Side chains at the interface between a minibinder and a PAS domain-containing protein

The site on this target, a PAS domain-containing protein, poses a mixed chemical problem. An exposed strand offers backbone groups that need hydrogen-bond partners, while a neighbouring helix and sheet present nonpolar side chains bordered by charges. A binder has to cover the oily surface without stranding the polar groups around it. Ours is a minibinder of 87 residues. Nothing here comes from measurement: structures and outcomes alike are predictions.

The target sequence is: MAHVELSISEAFTPSPTPTRGQHRAGFLGAEGGAEVDGFDRWADTVATAAEPCLLITRDSTIAAVSPAGCQLLGFGTPIAVFGQPLLDTLRLLDFTAARGELTEQDVEKIPPLLAVSSQRLARGLLRVEGSGPNGADTTVDAIATPILGPDGAVVGSLTFFSPV

The starting binder sequence is: SPSKAFSEEDIRLIEEILERLARSSDEFADMVLMNLLLQFMRRYGSDGEIFGREEGDDDGRRRTITVPLRIDGRDFEAVLRIFYPPQ

Folding the sequences together gives this model.
Amino acid sequence: MAHVELSISEAFTPSPTPTRGQHRAGFLGAEGGAEVDGFDRWADTVATAAEPCLLITRDSTIAAVSPAGCQLLGFGTPIAVFGQPLLDTLRLLDFTAARGELTEQDVEKIPPLLAVSSQRLARGLLRVEGSGPNGADTTVDAIATPILGPDGAVVGSLTFFSPV
Amino acid sequence: SPSKAFSEEDIRLIEEILERLARSSDEFADMVLMNLLLQFMRRYGSDGEIFGREEGDDDGRRRTITVPLRIDGRDFEAVLRIFYPPQ
């Protein structure tokens, strides 16, 4: 089993016993409008990211998509999809030959939504309708992480995609 | 133990995210790394236990991620170390 250790130390002290916890002033100073301060920074950095990725709010609204993400998912441009409900923009199919709609149960488990609801990293394959060349369907591998706000609550998720 | 681990699946997902960040801007990579560190602290006992192994490179079964932080005018360093099981 892999093992993970985390340490936080003050940079001027070689001693291993510095200030505990996470202390980002901007991060901790965010007001009730988390989408204004911290989440806007997430959206800005995602919008210019080189990797195909998607940022959603906890209400499943698209907050940002990288240009590569738009190409991979068939979204057009990042600005055209901003603010839209994820499931109105991301057209998902099951993996049957009939190309059916996902069940409600399967929709709840797609990585960007599951990362929010479970508060854990999530991975899954998605079959995206008409996102490929000449309107072909594509399959993408999606890995999502929750995005935490200043109080440690999940405020959205960030999903990375790769073609399969 | 001072290092209650992510599950093996979580570690693999973190590794894949880190690999995607290798070509990302420093700012994006730092934000993602800090968010992952926050999740670790939330889950594993944030209560001020400081366990770092600032060891040099080793047998390739270890990955060290260092994130410099600036909080309230003071500099901090967050170090995430991942120890992989033998293949």
């Amino acid at each position: 089993m892999a093992h993970v250790e985390l340490s936080i130390s003050e940079a001027f002290t070689p001693s291993p016993t510095p200030t505990r916890g996470q202390h980002r002033a901007g991060f901790l100073g965010a007001e009730g409008g988390a989408e204004v301060d911290g989440f806007d920074r997430w959206a800005d950095t995602v919008a210019t990211a080189a990797e195909p990725c998607l940022l959603i709010t906890r209400d499943s609204t698209i907050a940002a998509v990288s240009p590569a993400g738009c190409q991979l998912l068939g979204f057009g441009t990042p600005i055209a999809v901003f603010g839209q409900p994820l499931l109105d923009t991301l057209r998902l199919l099951d993996f049957t030959a009939a190309r059916g709609e996902l069940t409600e149960q399967d929709v709840e488990k797609i990585p960007p939504l599951l990362a929010v609801s479970s508060q854990r990293l999530a991975r899954g394959l998605l079959r995206v309708e008409g996102s490929g060349p000449n309107g072909a369907d594509t399959t993408v591998d999606a890995i999502a992480t929750p995005i935490l706000g200043p109080d440690g609550a999940v405020v959205g998720s960030l999903t990375f995609f790769s073609p399969v | 133990s001072p290092s209650k681990a992510f599950s093996e699946e979580d570690i693999r997902l973190i590794e894949e995210i880190l690999e995607r960040l290798a070509r990302s801007s420093d700012e994006f990579a730092d934000m993602v790394l800090m968010n992952l560190l926050l999740q670790f602290m939330r889950r594993y006992g944030s209560d001020g236990e400081i366990f770092g192994r600032e060891e040099g490179d080793d047998d390739g079964r270890r990955r060290t991620i260092t994130v410099p932080l600036r909080i309230d005018g003071r500099d901090f360093e967050a170090v995430l170390r991942i120890f992989y099981p033998p293949q």

At the start, the binder's first two helices lie against the target's sheet and helix, and its third strand pairs with the target's N-terminal strand. Residues belong to the binder unless we assign them to the target. Each mutant is built on the best design so far and compared with it.

We begin with R to K at position 53, in the first strand, where arginine forms a salt bridge with target E5. The replacement is worth a look, because it doesn't move predicted binding. Lysine keeps the charge but finds no lasting partner, which suggests that the bridge contributes little. The starting design stays.

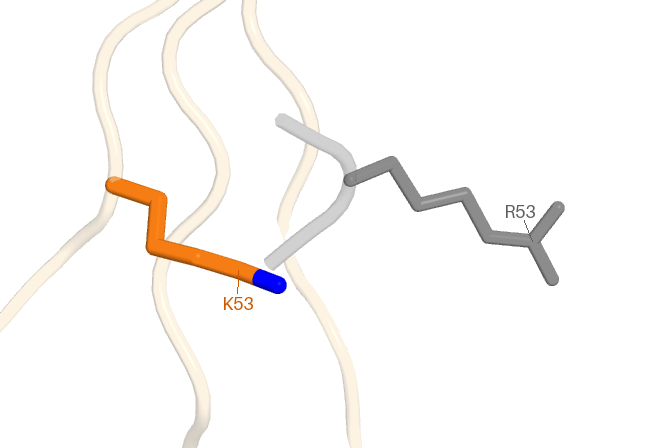
R to K at position 53, with the old side chain gray and the new one orange; target residues, blue in these close-ups, are too distant to appear. The close-ups each come from a single predicted structure, whose polar contacts are dashed; only those that persist from model to model count as bonds in the text.

Next is D to L at position 75, in the third strand, whose backbone hydrogen-bonds to that of target A11. Taken alone, this mutant may well bind as tightly as the starting design, by prediction. Leucine makes the same bond, presumably because the side chain takes no part in it. We keep D75.

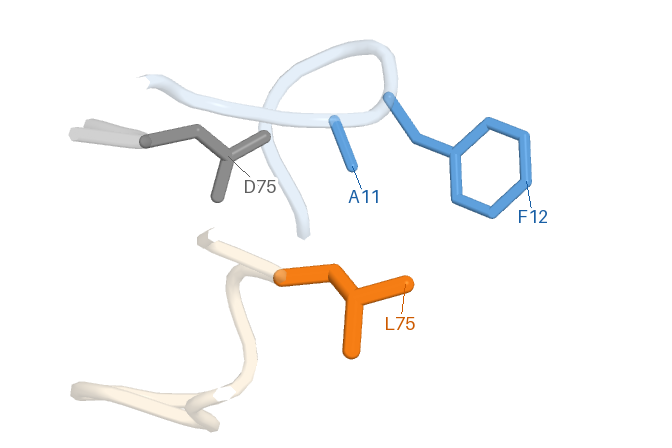
D to L at position 75, with target A11 and F12.

Now we pair M to T at position 41, in the second helix, with F to H at position 76, in the third strand. Both old residues touch target I8, and F76 also meets target S9 and E10. With these replacements, the predicted strength of the interaction is undisturbed. The binder settles differently, with T41 grazing target F27 and H76 keeping the phenylalanine's partners, so one flat ring may stand in for another. Neither is carried forward.

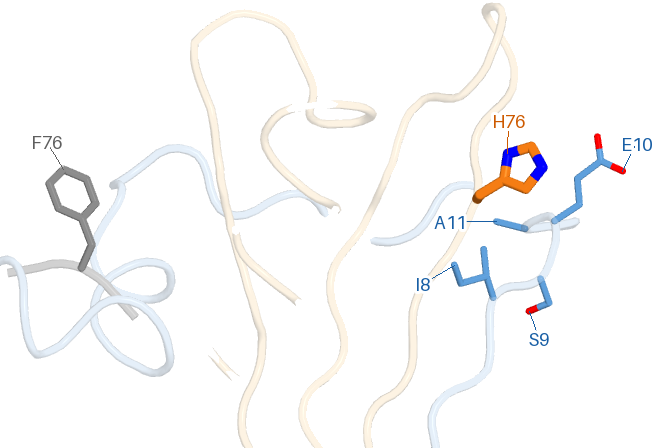
F to H at position 76, with target I8, S9, E10 and A11.

Consider M to Q at position 34, a second-helix residue with no regular target partner. The replacement leaves an equally good binder in the prediction. The binder repositions, and glutamine skims target A25 through L28, probably too lightly to matter. M34 stays.

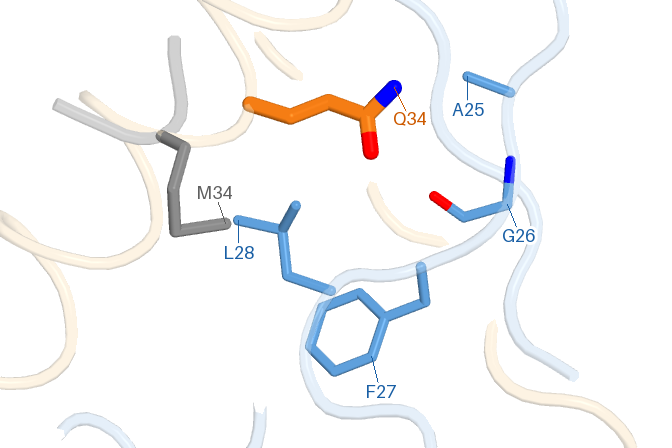
M to Q at position 34, with target A25, G26, F27 and L28.

The next mutant combines I to A at position 14, in the first helix, with L to R at position 38, in the second. I14 rests on target L121, and L38 just reaches target L148. The pair merits a look, because it improves predicted binding. A14 only brushes target L6 and L121, while R38 lies against target V36, despite the like charge of target R24 nearby. The binder moves, and E15 now meets target E5 and hydrogen-bonds to the backbone of target L6, although some other contacts are lost. Alanine may let the helix reseat, or arginine's long stem may add useful packing; we cannot separate the two. Both enter the best design so far.

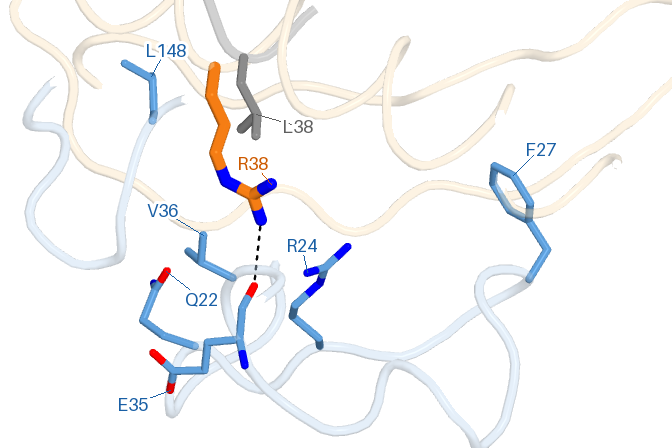
L to R at position 38, with target residues including R24, V36 and L148.

On this background comes P to D at position 2, in the N-terminal loop, where proline has no consistent hold on the target. By itself, the mutant is expected to bind about as tightly as the best design so far. Aspartate finds no partner either and probably faces water. We retain proline.

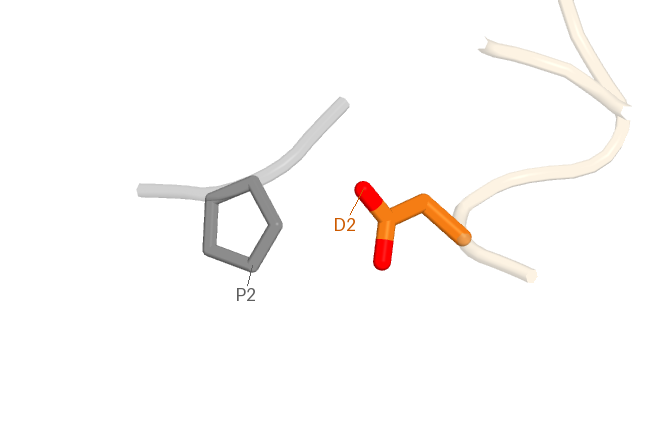
P to D at position 2, with no target residue near enough to draw.

In the second helix, take N to S at position 35 with L to V at position 37. N35 touches target W42 and I147 and hydrogen-bonds to the backbone of target P146 and L148, while L37 grazes target I8. Under this double replacement, the computed interaction is about as strong as before. Serine keeps only target W42, and valine has no lasting contact. The contacts do not explain why losing those hydrogen bonds costs so little. Neither replacement is kept.

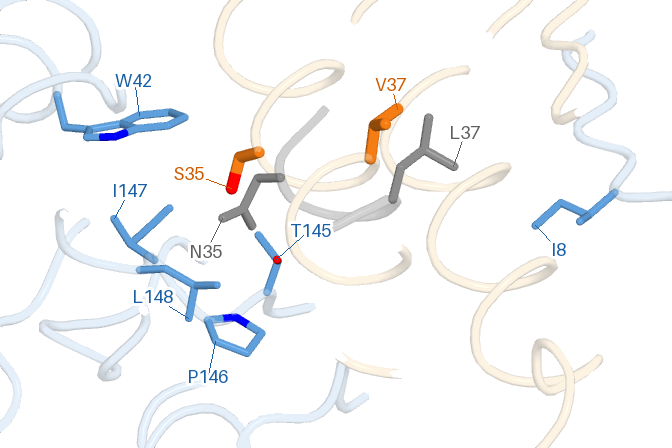
N to S at position 35 and L to V at position 37, with target I8, W42 and T145 through L148.

We return to R to K at position 53, where arginine now leans on target F27. The replacement leaves predicted affinity much the same. Lysine merely brushes target A25, so this arginine appears dispensable in both settings. The best design so far is unchanged.

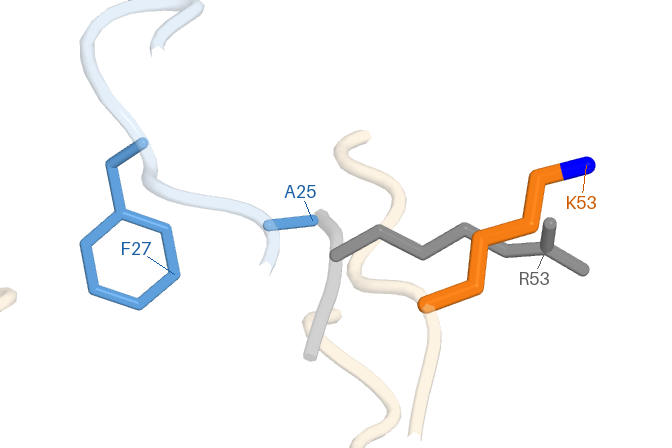
R to K at position 53, with target A25 and F27.

Next, F to Q at position 51, in the first strand, accompanies P to Q at position 85, in the tail. F51 contacts target T19, and P85 contacts target M1 and A2. This mutant is worth noting, because it doesn't move modelled binding. Q51 lets go of the target and Q85 retains only target M1, suggesting that the lost loop contacts bear little load. We adopt neither.

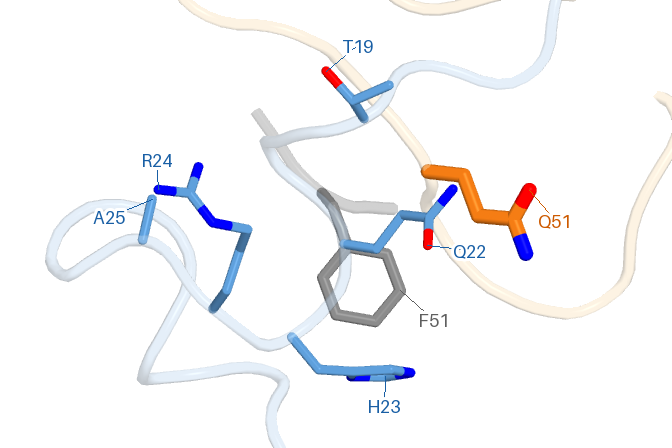
F to Q at position 51, with target T19 and Q22 through A25.

Also in the first strand is E to T at position 49, where glutamate lightly touches target R24. Taken alone, this mutant may well match the best design so far in predicted affinity. Threonine makes no persistent contact, and the glancing approach of opposite charges was probably worth little. E49 remains.

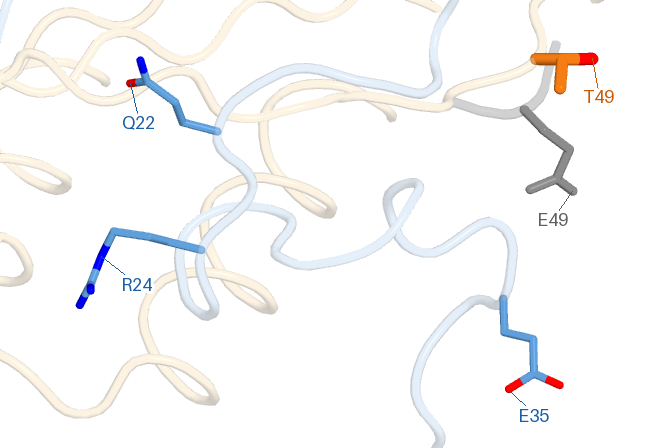
E to T at position 49, with target Q22, R24 and E35.

With V to F at position 79 we revisit the third strand, where valine pairs with the backbone of target S7. The predicted strength of the interaction is undisturbed by the replacement. Phenylalanine preserves the hydrogen bond while contacts elsewhere come and go. As at position 75, the backbone seems to do the work, and we keep valine.

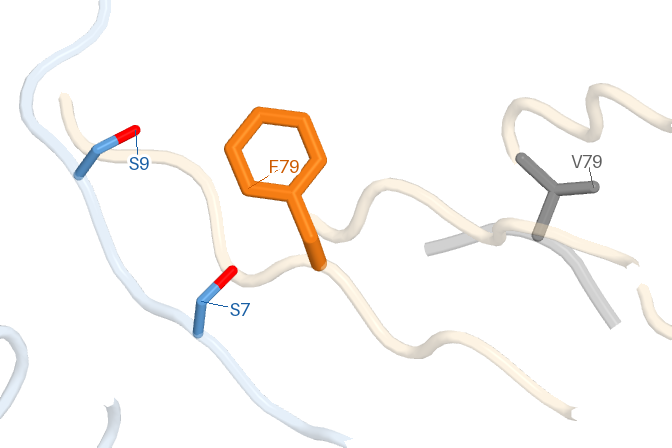
V to F at position 79, with target S7 and S9.

Now F to S at position 51 joins L to I at position 69, in the second strand. F51 lies against target T19, and L69 skims target I8. The pair leaves an equally good binder, as computed. Serine just reaches target A25, and isoleucine has no regular partner. Both polar replacements at position 51 are thus tolerated, implying that the ring is not needed. Neither change goes forward.

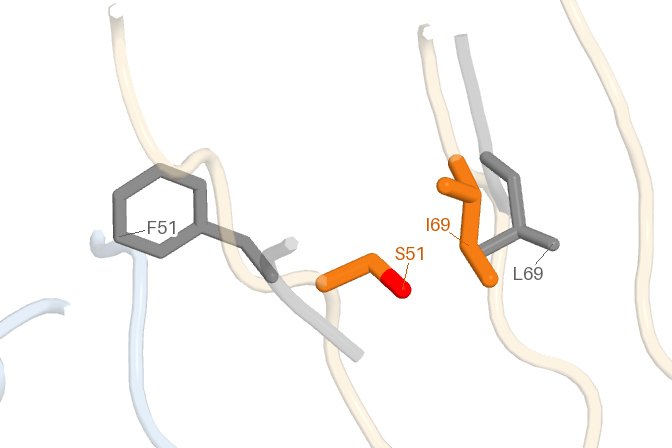
F to S at position 51 and L to I at position 69, with no target residue near enough to draw.

In the first helix, consider L to A at position 21, where leucine presses against target F160. The replacement is worth a look, because it improves predicted binding. Alanine hardly reaches that ring, but neighbouring R20 gains a salt bridge with target E51 and a hydrogen bond to the backbone of target F161, and escapes the like charge of target R123. L18 also meets target L6. Removing bulk probably lets the helix seat its other side chains better. A21 joins the best design so far.

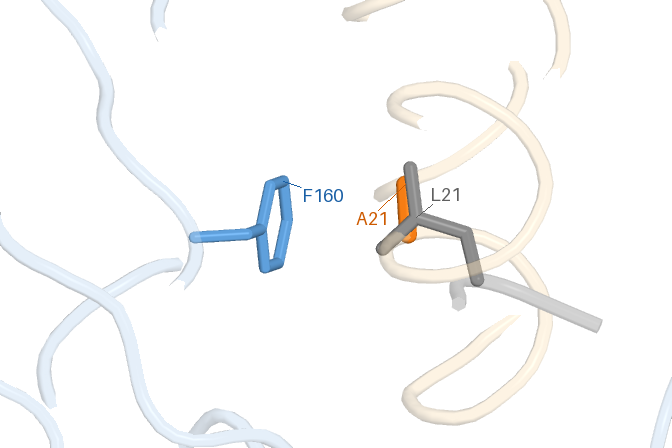
L to A at position 21, with target F160.

Next we combine I to W at position 17, in the first helix, with E to D at position 54, in the first strand. I17 sits on target I143, T145 and F160, and E54 touches target F27. With the two together, the mutant is predicted to bind far less tightly than the best design so far. Tryptophan adds target A144 and L158 to isoleucine's partners, while D54 loses touch. Elsewhere, D10 loses its salt bridge with target R120, and E15 its hold on target E5 and L6. The large ring may lever the helix out of place, though position 54 could share the blame. Both are discarded.

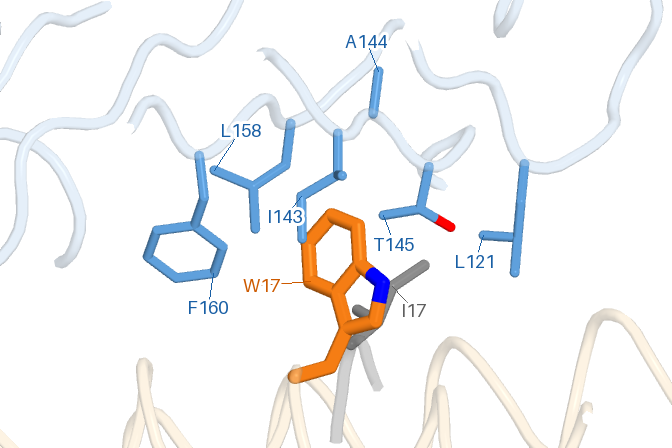
I to W at position 17, with target L121, I143, A144, T145, L158 and F160.

Another mutant carries R to K at position 23, in the first helix, and R to L at position 63, in the second strand. R23 touches target M1 and E51, whereas R63 has no stable target partner. Due to these replacements, the predicted interaction is undermined. Lysine keeps the same neighbours and L63 stays unengaged, but E19 loses its hydrogen bond to target H3, and L18 trades target L6 for target V4. The first helix may be disturbed, but the contacts do not tell us which replacement is responsible. Both arginines stay.

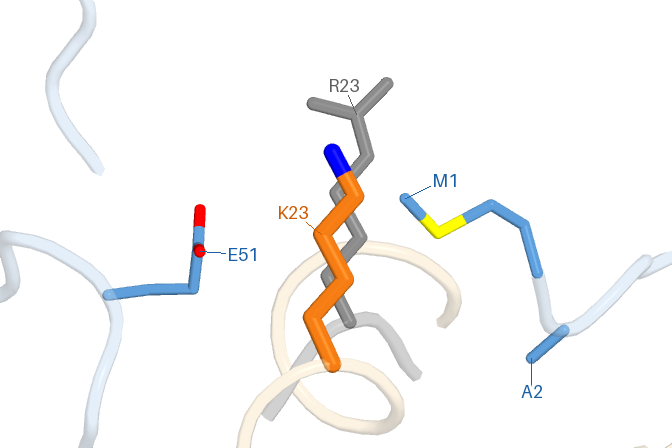
R to K at position 23, with target M1, A2 and E51.

Now take S to D at position 24, in the first helix, with F to I at position 28, in the second. S24 touches target A49 and hydrogen-bonds to the backbone of target A50 and E51. F28 nestles among target W42, T45, A49, C53, L158 and F160. The pair leaves a binder predicted to be about equally good. Aspartate preserves the hydrogen bonds and lies more fully against the target loop, while isoleucine retains only target T45 and F160. A gain may offset a loss, but neither is tested alone. We keep S24 and F28.

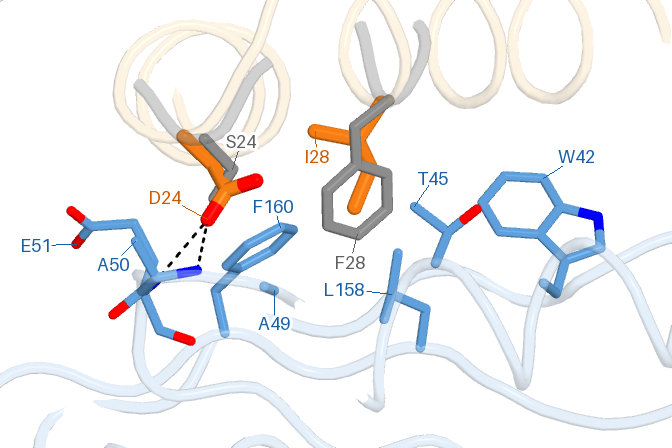
S to D at position 24 and F to I at position 28, with target W42, T45, A49 through E51, L158 and F160.

Consider P to Y at position 68, in the second strand, where proline makes no lasting contact with the target. The replacement deserves a look, because it improves computed binding. Tyrosine has no regular partner either, so direct contacts do not explain the result. Elsewhere, P2 now meets target I8 and S9, and R38 gains a hydrogen bond to the backbone of target L148 while losing one to that of target E35. Proline lacks the amide hydrogen used in sheet pairing, so replacing it may steady the binder's own fold. Y68 is kept.

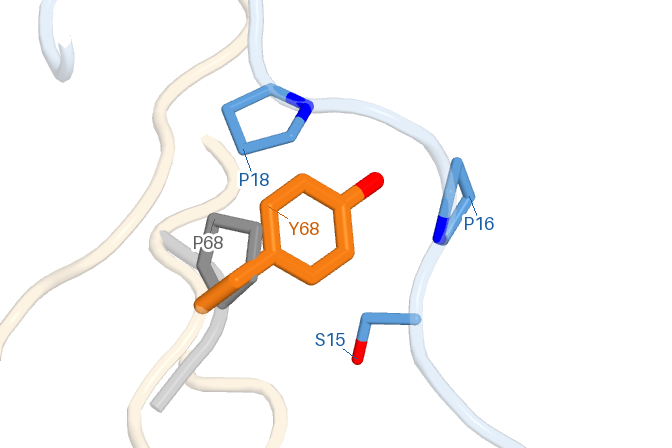
P to Y at position 68, with target S15, P16 and P18.

The best design overall carries I to A at position 14, L to A at position 21, L to R at position 38 and P to Y at position 68. Its predicted binding is far better than the starting design's, and its interface is modelled with confidence.

Its sequence is: SPSKAFSEEDIRLAEEILERAARSSDEFADMVLMNLLRQFMRRYGSDGEIFGREEGDDDGRRRTITVYLRIDGRDFEAVLRIFYPPQ

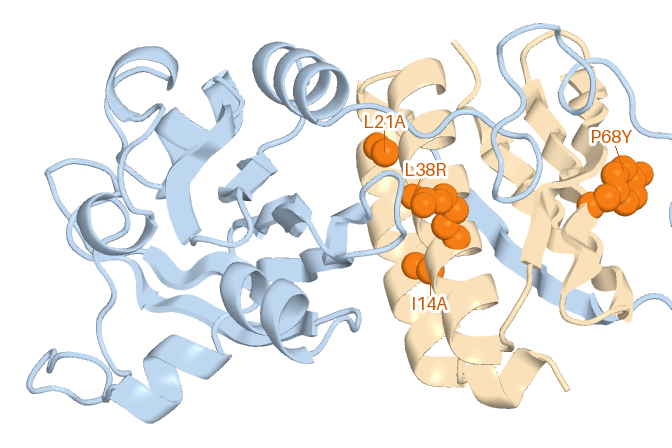
The whole final complex, with the target pale blue, the binder pale orange and side chains that differ from the start as orange spheres.

What does this target want? The predictions favor a strand that pairs with target H3 through A11, using the backbone at positions 75, 77, 79, 81 and 83, with some freedom of side chain at 75 and 79. They place nonpolar residues at 13 and 17 against the target's sheet, and at 28, 31 and 32 around target W42. At the rim, D10, R20, E27 and R74 complement target R120, E51, R41 and E10 respectively, while polar side chains at 24, 35, 38 and 39 reach the target's backbone. Many of these positions are never varied, so their roles rest on the modelled structure alone.

The predictions also favor a small side chain at 21, alanine at 14 together with arginine at 38, and tyrosine over proline at 68. They disfavor tryptophan at 17 combined with aspartate at 54, and lysine at 23 combined with leucine at 63. The likely lesson is to avoid crowding the face of the first helix that meets the target, so that its polar side chains can reach their partners.